A leucine near the start of a helix was the landmark of this site on a bacterial carbonate dehydratase, offering a hydrophobic foothold among charged neighbours. All structures and outcomes described here were computed predictions, and none was measured in an experiment.

The target sequence was: MTTEAFPPSVRPNPAGDRPRVDSSAYVDPSAQVIGRVVIGPRVFVGPQAVLRADEPDAGGRVHPITVGEDACIQDGVVVHARAGTEVRIGPRCNISHGVVIHGPAVIGADSFIALRAIIYQAEVEEGVWVGVGSIVMGGRIPAHVWVPAGSLIRSETDTRSFRLIDLKEERHKKDIYDATAALREAYLRLRSG

The starting minibinder, 63 residues long, was: SDKAYKLDFKGFSDKELKKFLKKIQKSLRKDAKNPKPDIPLRNKKIRVVKQLIKELKKRKKAA

Co-folded model of the target and the binder:
Amino acid sequence: MTTEAFPPSVRPNPAGDRPRVDSSAYVDPSAQVIGRVVIGPRVFVGPQAVLRADEPDAGGRVHPITVGEDACIQDGVVVHARAGTEVRIGPRCNISHGVVIHGPAVIGADSFIALRAIIYQAEVEEGVWVGVGSIVMGGRIPAHVWVPAGSLIRSETDTRSFRLIDLKEERHKKDIYDATAALREAYLRLRSG
Amino acid sequence: SDKAYKLDFKGFSDKELKKFLKKIQKSLRKDAKNPKPDIPLRNKKIRVVKQLIKELKKRKKAA
């Protein structure tokens, strides 16, 4: 047995906090889930994703990274947080390949964070679409807003000119959700069989 | 200022329209409880709801 060749993908932080991973979730062997992380039911965590909750506050407490049910954390996603802050990723969110989320951050249910976007110390409400390569630095994106690809969003940014998500985006989210759910089930069967 | 948004229903099922309608109606109910609502955003949601309801009624009559 060569288990010492690589660290376990799901492991405690130096403070001894151990991730809590629902048995129906799939965490890829190459992903790193470290410390005070809670992974809800039917979550998919793809290859090389990193969810790391390990910076203690002044009192020694590490605050959580929480991933809601049915969310998808795609390949190479990085989630980390400044000491004393947490990250909450709501149910059925898709966090696309290469996205970086640095807490404090809240991603509301049913939101789609597209390829290589950055969510830095910001709130994204439910049902939002953050377009490819966008940078969200602080502030709050209101529910159901569609953020164009390549946007730079700050606390003072006026999002009133942005459109809402429409039926095309809703269908795209469903297609991704269904495909990922099928992959999660397939990987779980392969692991067990 | 907000702009009128016209939805394209071509190729979308009744189930898809109803699911989307429910999501936006729920968002509008939350807005109704907000003491400082984003009026342009709320108006966009209202326009979306009206279009969805009109289309669903049209489809029901055609069935």
């Amino acid at each position: 047995m060569t288990t010492e060749a690589f660290p376990p993908s799901v492991r405690p932080n130096p403070a001894g906090d151990r991730p809590r991973v629902d048995s129906s979730a799939y965490v890829d062997p190459s992903a790193q889930v470290i410390g005070r992380v809670v992974i809800g039911p039917r979550v998919f965590v793809g290859p090389q994703a990193v969810l790391r909750a390990d910076e203690p506050d002044a009192g020694g407490r590490v605050h959580p990274i929480t991933v809601g049910e049915d969310a998808c954390i795609q390949d190479g996603v990085v989630v980390h947080a400044r000491a004393g802050t947490e990250v909450r990723i709501g149910p059925r969110c898709n966090i696309s390949h290469g996205v970086v989320i640095h807490g404090p951050a809240v991603i509301g249910a049913d939101s789609f964070i597209a390829l290589r976007a950055i969510i830095y110390q910001a709130e994204v409400e439910e049902g939002v679409w953050v377009g490819v390569g966008s940078i969200v630095m602080g502030g709050r994106i209101p529910a159901h807003v569609w953020v164009p690809a390549g946007s730079l969003i700050r606390s003072e940014t006026d999002t009133r000119s942005f459109r809402l998500i429409d039926l095309k985006e809703e269908r795209h989210k469903k297609d991704i959700y269904d495909a990922t759910a099928a992959l999660r089930e397939a990987y779980l069967r392969l692991r067990s069989g | 200022s907000d702009k009128a948004y016209k939805l394209d229903f071509k190729g979308f099922s009744d189930k898809e329209l109803k699911k989307f309608l429910k999501k936006i109606q729920k968002s509008l109910r939350k807005d109704a409880k907000n003491p400082k609502p984003d009026i342009p955003l709320r108006n966009k949601k209202i326009r979306v709801v009206k279009q969805l309801i009109k289309e669903l009624k049209k489809r029901k009559k055609a069935a």

That leucine, the target's Leu167, lay against the binder's loop residues Phe9 and Phe12, and against Leu17 and Phe20 of its first helix. The binder's second helix met the target around Pro142, Arg160 and Leu164. Below, residues numbered above 100 belong to the target and all others to the binder. Each candidate was made from the running best and compared with it, and its swaps were carried forward only where stated.

## Candidate 1: F12I and L41Y

The swaps F12I, in the loop, and L41Y, in the second helix, were together predicted to be deleterious. Ile12 still touched Leu167 but no longer reached Lys168 or Arg171. Tyr41 kept the leucine's contacts, added Arg160 and hydrogen-bonded to Thr159. New hydrogen bonds thus did not guarantee improvement, although either swap could have caused the decline.

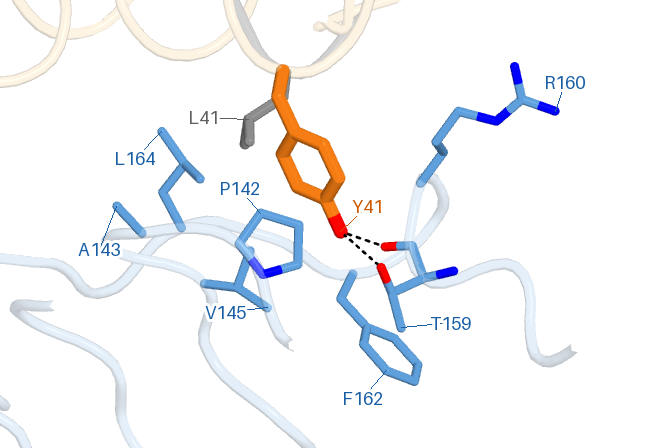
L41Y is shown near Pro142, Thr159 and Arg160, with the old side chain in gray, the new one in orange and target residues in blue. Dashes in these pictures mark polar contacts in a single prediction; the description keeps to bonds found in a majority of the models.

## Candidate 2: F12N and K45R

With F12N and the second-helix swap K45R, the design was predicted to bind far worse. Phe12 had lain against Leu167, Lys168 and Arg171, and Lys45 against Leu164, but now the binder could not be placed reliably. A short, polar asparagine was plausibly poor cover for Leu167.

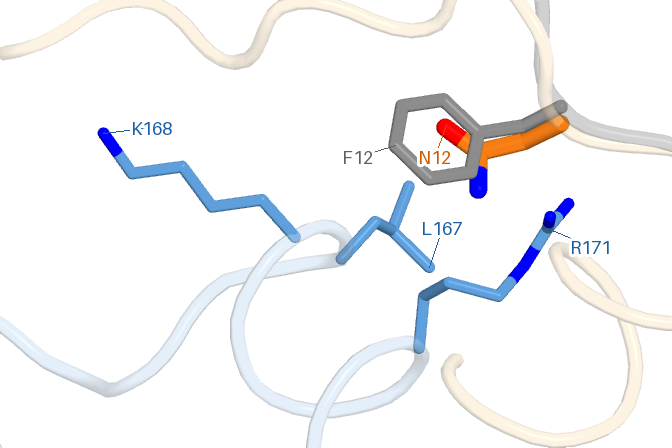
F12N is shown beside the target's Leu167, Lys168 and Arg171.

## Candidate 3: L41D and K44R

Combining L41D and K44R in the second helix was expected to reduce affinity. Asp41 kept Pro142 but lost Val145 and Leu164. Arg44 preserved the lysine's hydrogen bonds to the backbone of Arg160 and Phe162 and added one to that of Thr159. The cost of placing a carboxylate on a hydrophobic patch probably outweighed the gains.

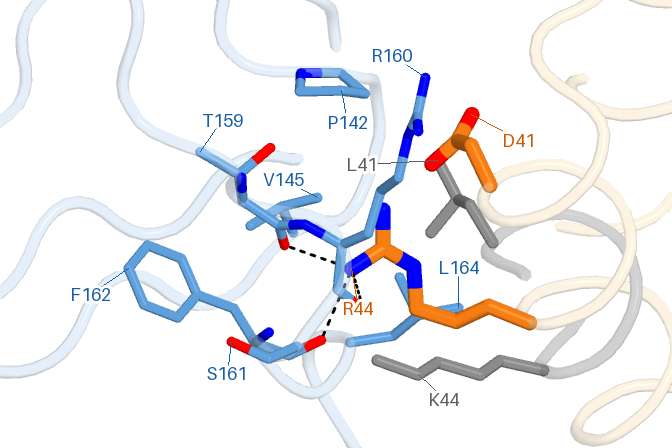
L41D and K44R appear with the target's Pro142, Val145, Arg160 and Leu164.

## Candidate 4: S27A and L41I

S27A, in the first helix, and L41I were jointly predicted to be beneficial. Ser27 had only grazed Ala143 and His144, whereas Ala27 settled against His144. Ile41 stayed on Pro142 and Val145 and exchanged Leu164 for Arg160, while Asp38 gained a salt bridge to Arg140. A closer nonpolar fit at either position may have helped. Both swaps entered the running best.

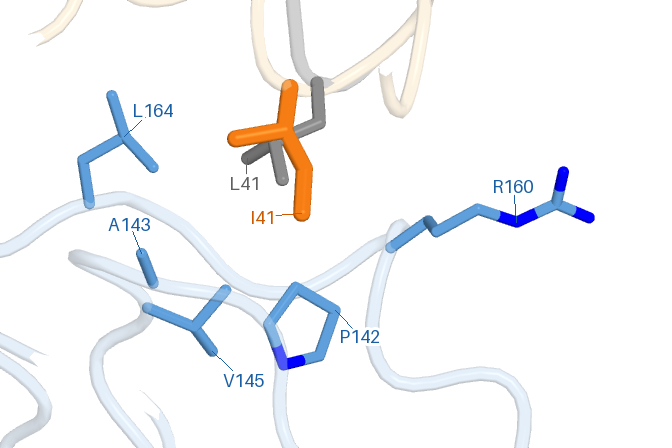
L41I is shown among the target's Pro142, Val145, Arg160 and Leu164.

## Candidate 5: F12N and D38N

The loop swaps F12N and D38N were predicted to be strongly deleterious. No trustworthy complex emerged. The pair removed both the ring that covered Leu167 and the negative charge that paired with Arg140, and either loss could have mattered.

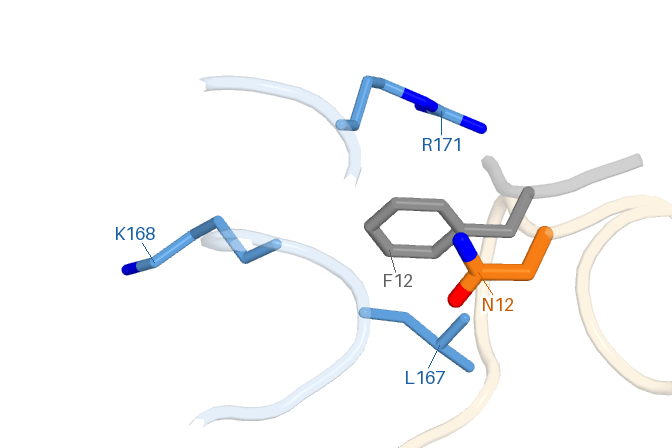
The target's Leu167, Lys168 and Arg171 are drawn around F12N.

## Candidate 6: F12N and F20L

Pairing F12N with F20L was expected to reduce affinity sharply. Phe20 had rested on Asp166, Leu167 and Glu170, so both swaps took aromatic surface away from Leu167, and the binder's placement became uncertain. Asn12 had now fared badly with three different partners, which cast suspicion on it without isolating it.

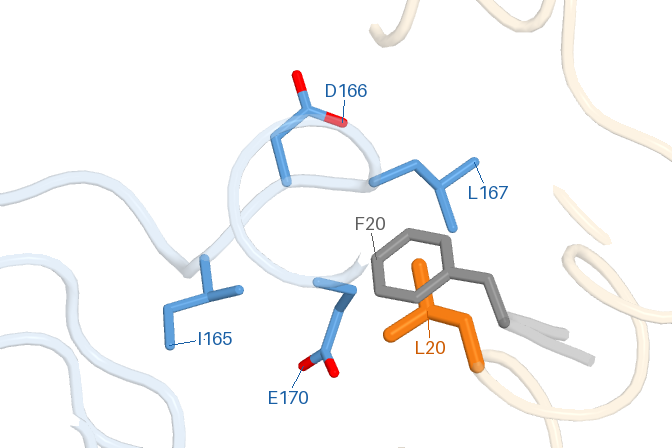
F20L appears beside the target's Asp166, Leu167 and Glu170.

## Candidate 7: F12K and K44A

The candidate carrying F12K and K44A was predicted to bind worse. Lys12 still touched Leu167 and Arg171, probably through its hydrocarbon stem, but brought a positive charge close to that arginine. Ala44 retained contact with Leu164 while giving up the hydrogen bonds to the backbone of Arg160 and Phe162. Repulsion and lost bonds were both plausible costs.

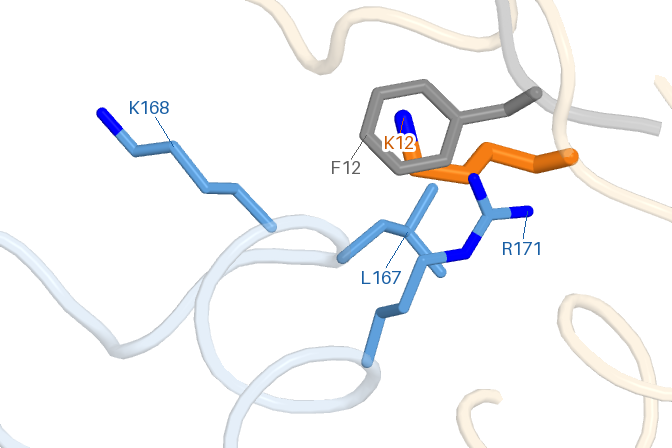
F12K is shown with the target's Leu167, Lys168 and Arg171.

## Candidate 8: F12M and K45Y

Together, F12M and K45Y were expected to enhance affinity. Flexible, nonpolar Met12 preserved the phenylalanine's contacts with Leu167, Lys168 and Arg171. Where Lys45 had touched His144 and Leu164, Tyr45 lay against Ala143 and Leu164 and hydrogen-bonded to the Ala143 backbone. That bond offered a likely explanation, though the methionine may also have contributed. The running best took on both swaps.

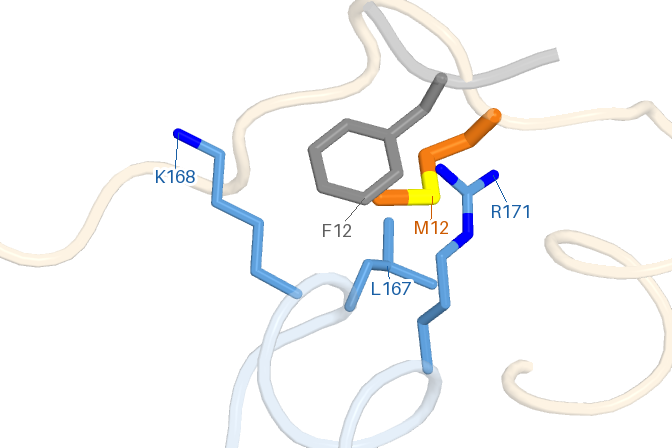
F12M appears next to the target's Leu167, Lys168 and Arg171.

## Candidate 9: K23Y and Y45W

A large loss of affinity was predicted for K23Y, in the first helix, with Y45W. Lys23 had formed a salt bridge with Glu170 and a backbone hydrogen bond with His144. Tyrosine could not supply that charge, and tryptophan demanded more room near Ala143, but without a dependable structure these remained possible reasons only.

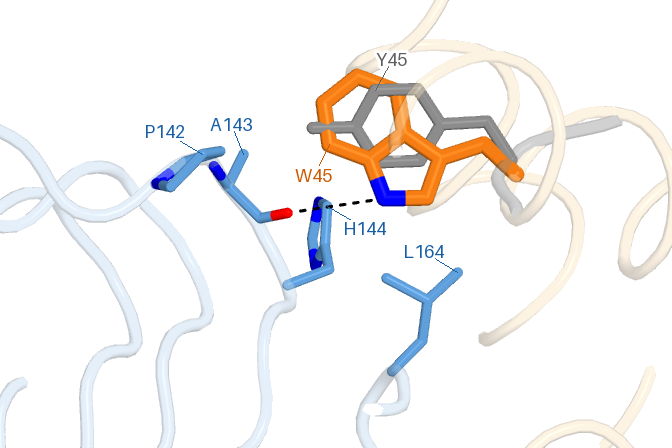
Y45W is shown near the target's Ala143, His144 and Leu164.

## Candidate 10: L17F and Y45F

L17F with Y45F was predicted to be highly deleterious. The first swap enlarged a side chain that had touched Leu167, and the second removed the hydroxyl that had bonded to Ala143. The binder found no convincing position, perhaps through crowding, the missing bond or both.

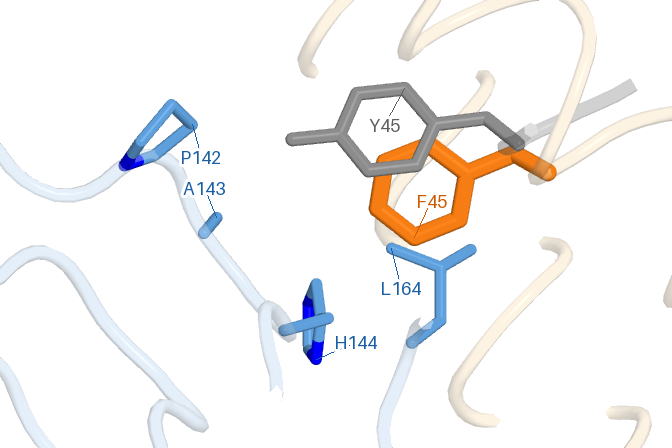
Y45F is drawn with the target's Ala143, His144 and Leu164.

## Candidate 11: Y5F and M12I

After the loop swaps Y5F and M12I, the design was predicted to bind better. Phe5 lost the tyrosine's hydrogen bonds to the backbone of Leu164 and Ile165, but stayed on Arg163 and Leu164 and reached Asp166. Asp8 gained a backbone hydrogen bond to Asp166, while Ile12 kept only Leu167. The loop may have settled more comfortably, though the contacts alone did not explain the gain. This became the running best.

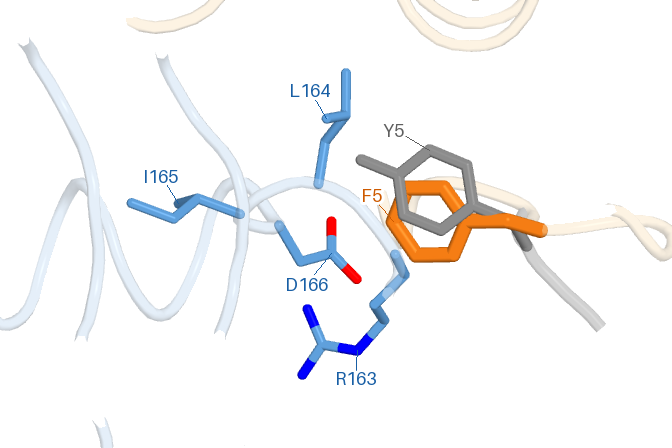
Y5F appears along the target's Arg163, Leu164, Ile165 and Asp166.

## Candidate 12: I24L and Y45F

The first-helix swap I24L, together with Y45F, was expected to reduce affinity greatly. Ile24 had rested on His144, beside the Ala143 held by Tyr45. Although both swaps looked conservative, no reliable complex was obtained. This second setback with Phe45 suggested that an aromatic ring here benefited from a hydrogen-bond donor.

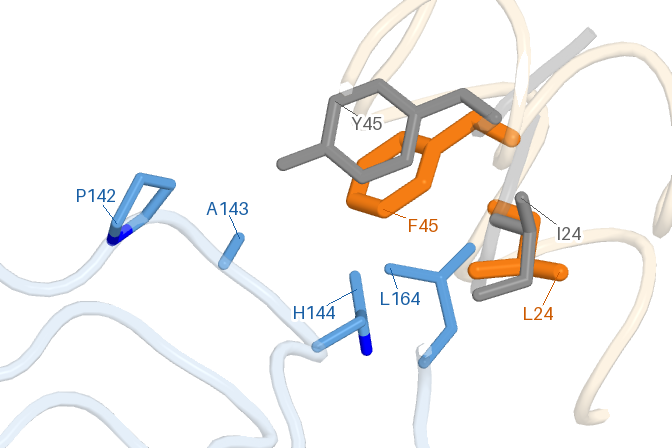
I24L and Y45F are shown by the target's Ala143, His144 and Leu164.

## Candidate 13: S1G and K30R

S1G and K30R were predicted to be neutral as a pair. At the binder's amino terminus, neither serine nor glycine made lasting contact with the target. In the first helix, Arg30 kept the lysine's salt bridge to Glu126 and added one to Glu125. Surface salt bridges compete with water, which may explain why the running best was not displaced.

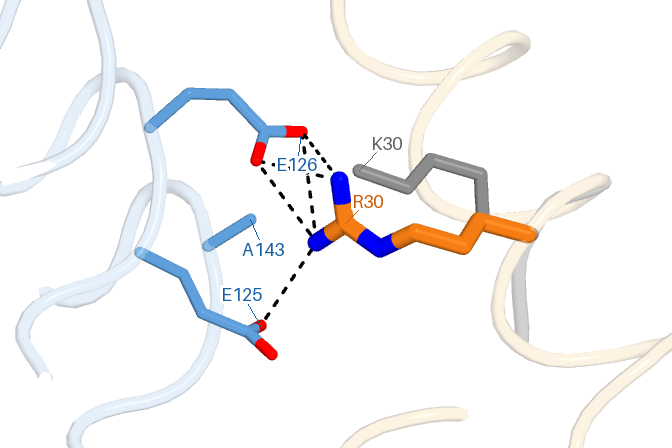
K30R is drawn near the target's Glu125 and Glu126.

## Candidate 14: L17I and Y45W

The combination of L17I and Y45W was predicted to be deleterious. Ile17 lost the leucine's contact with Leu167, whereas Trp45, also a hydrogen-bond donor, reproduced the tyrosine's packing and its bond to Ala143. This pointed tentatively to position 17, although Lys23 also lost its bond to His144.

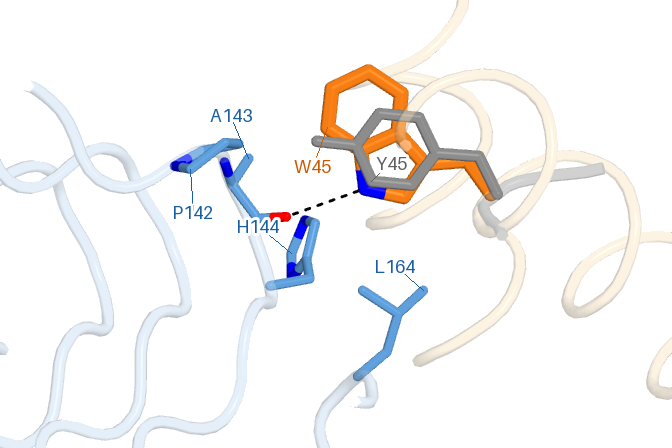
The target's Pro142, Ala143, His144 and Leu164 are shown around Y45W.

## Candidate 15: S1G and R42M

With S1G and the second-helix swap R42M, the design was predicted to bind worse. Neither position engaged the target steadily before or after, so their contacts offered no explanation. Lys23 lost its bond to His144, hinting at an indirect shift.

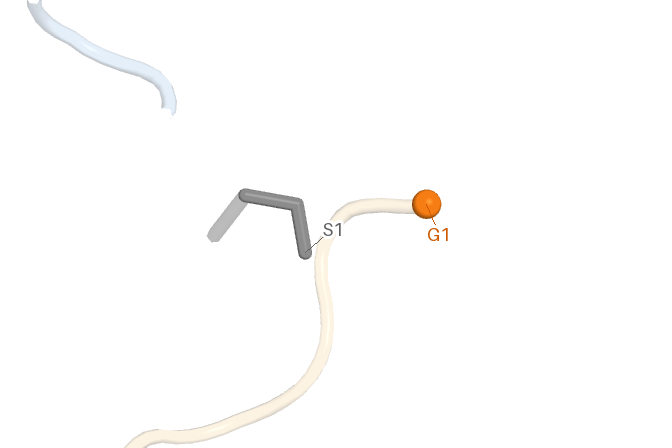
S1G is shown with the old binder laid onto the new pose and no target residue close enough to draw.

## Candidate 16: S1G and K44A

Reduced affinity was expected from S1G with K44A. Gly1 remained free of steady contact, and Ala44 again touched Leu164 but could not bond to the backbone of Arg160 and Phe162. Asp8 also lost its bond to Asp166. Both candidates with Ala44 had declined, supporting an anchoring role for the lysine's amino group.

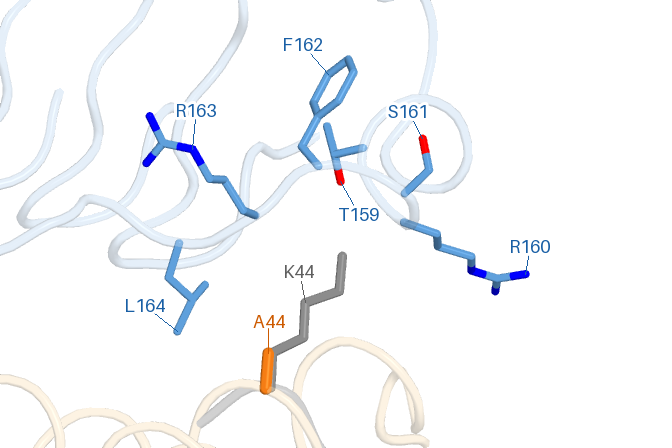
K44A appears with the target's Arg160, Phe162 and Leu164.

## Candidate 17: F20L and P40E

F20L and the second-helix swap P40E gave a design predicted to bind much worse. Phe20 had spanned Ile165, Leu167 and Glu170, and Pro40 had leaned on Arg160. Glutamate might have paired with that arginine, but no credible arrangement emerged. Losing the broad aromatic ring or the rigid proline could have been responsible.

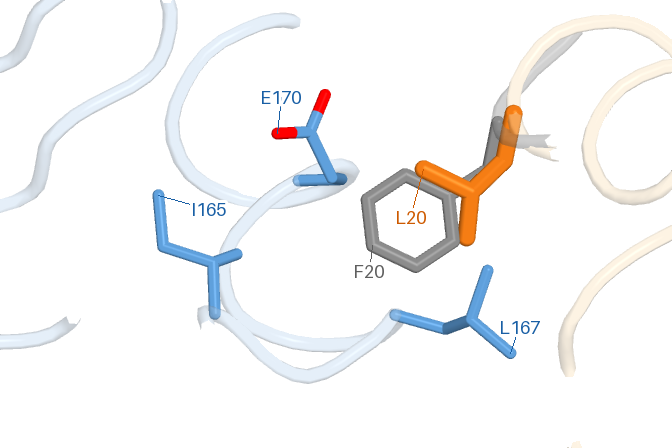
F20L is laid onto the earlier design's pose beside the target's Ile165, Leu167 and Glu170.

## Candidate 18: K10D and Y45I

The loop swap K10D, combined with Y45I, was predicted to be severely deleterious. Position 10 only brushed Lys168 with either charge. Ile45, however, lost both the bond and the packing with Ala143 and scarcely reached His144 or Leu164. Its short, branched side chain seemed the likelier cause.

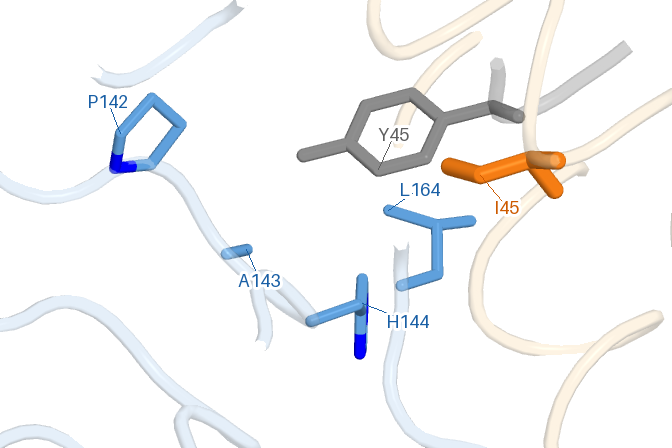
Y45I is shown near the target's Ala143, His144 and Leu164.

## The final design

Candidate 11 was the best overall and was predicted to bind far better than the start. It carried Y5F, F12I (by way of methionine), S27A, L41I and K45Y.

Its sequence was: SDKAFKLDFKGISDKELKKFLKKIQKALRKDAKNPKPDIPIRNKYIRVVKQLIKELKKRKKAA

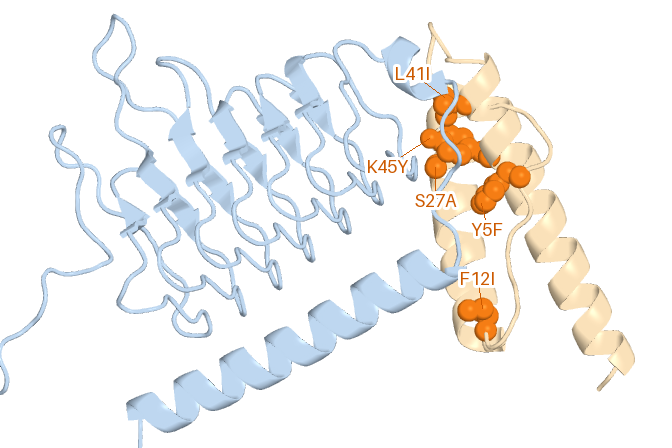
The whole final complex is shown with the target in pale blue, the binder in pale orange and the side chains that differ from the start as orange spheres.

## What this target wanted

Because swaps came in pairs, preferences at single positions remained inferences. The predictions favored hydrophobic cover for the target's Leu167, supplied by the binder's Phe9, Leu17, Phe20 and a nonpolar residue at position 12. Phenylalanine, methionine and isoleucine each served there, although isoleucine appeared in a losing pair as well as a winning one. Nonpolar side chains also suited the other patches, with Phe5 along Arg163 and Leu164, Ile41 on Pro142, and Ile24 and Ala27 near His144.

From the second helix, the predictions favored long side chains that both touched Leu164 and donated hydrogen bonds to the target's backbone: Lys44 to Arg160 and Phe162, and Tyr45 to Ala143. Complementary charges completed the interface, with Glu16 facing Arg171, Lys23 facing Glu170, and lysine or arginine at position 30 facing Glu126.

The predictions argued against asparagine or lysine at position 12, aspartate or tyrosine at 41, alanine at 44, and phenylalanine or isoleucine at 45, where tryptophan also brought no gain. They likewise discouraged reshaping Leu17 or shrinking Phe20 where these met Leu167.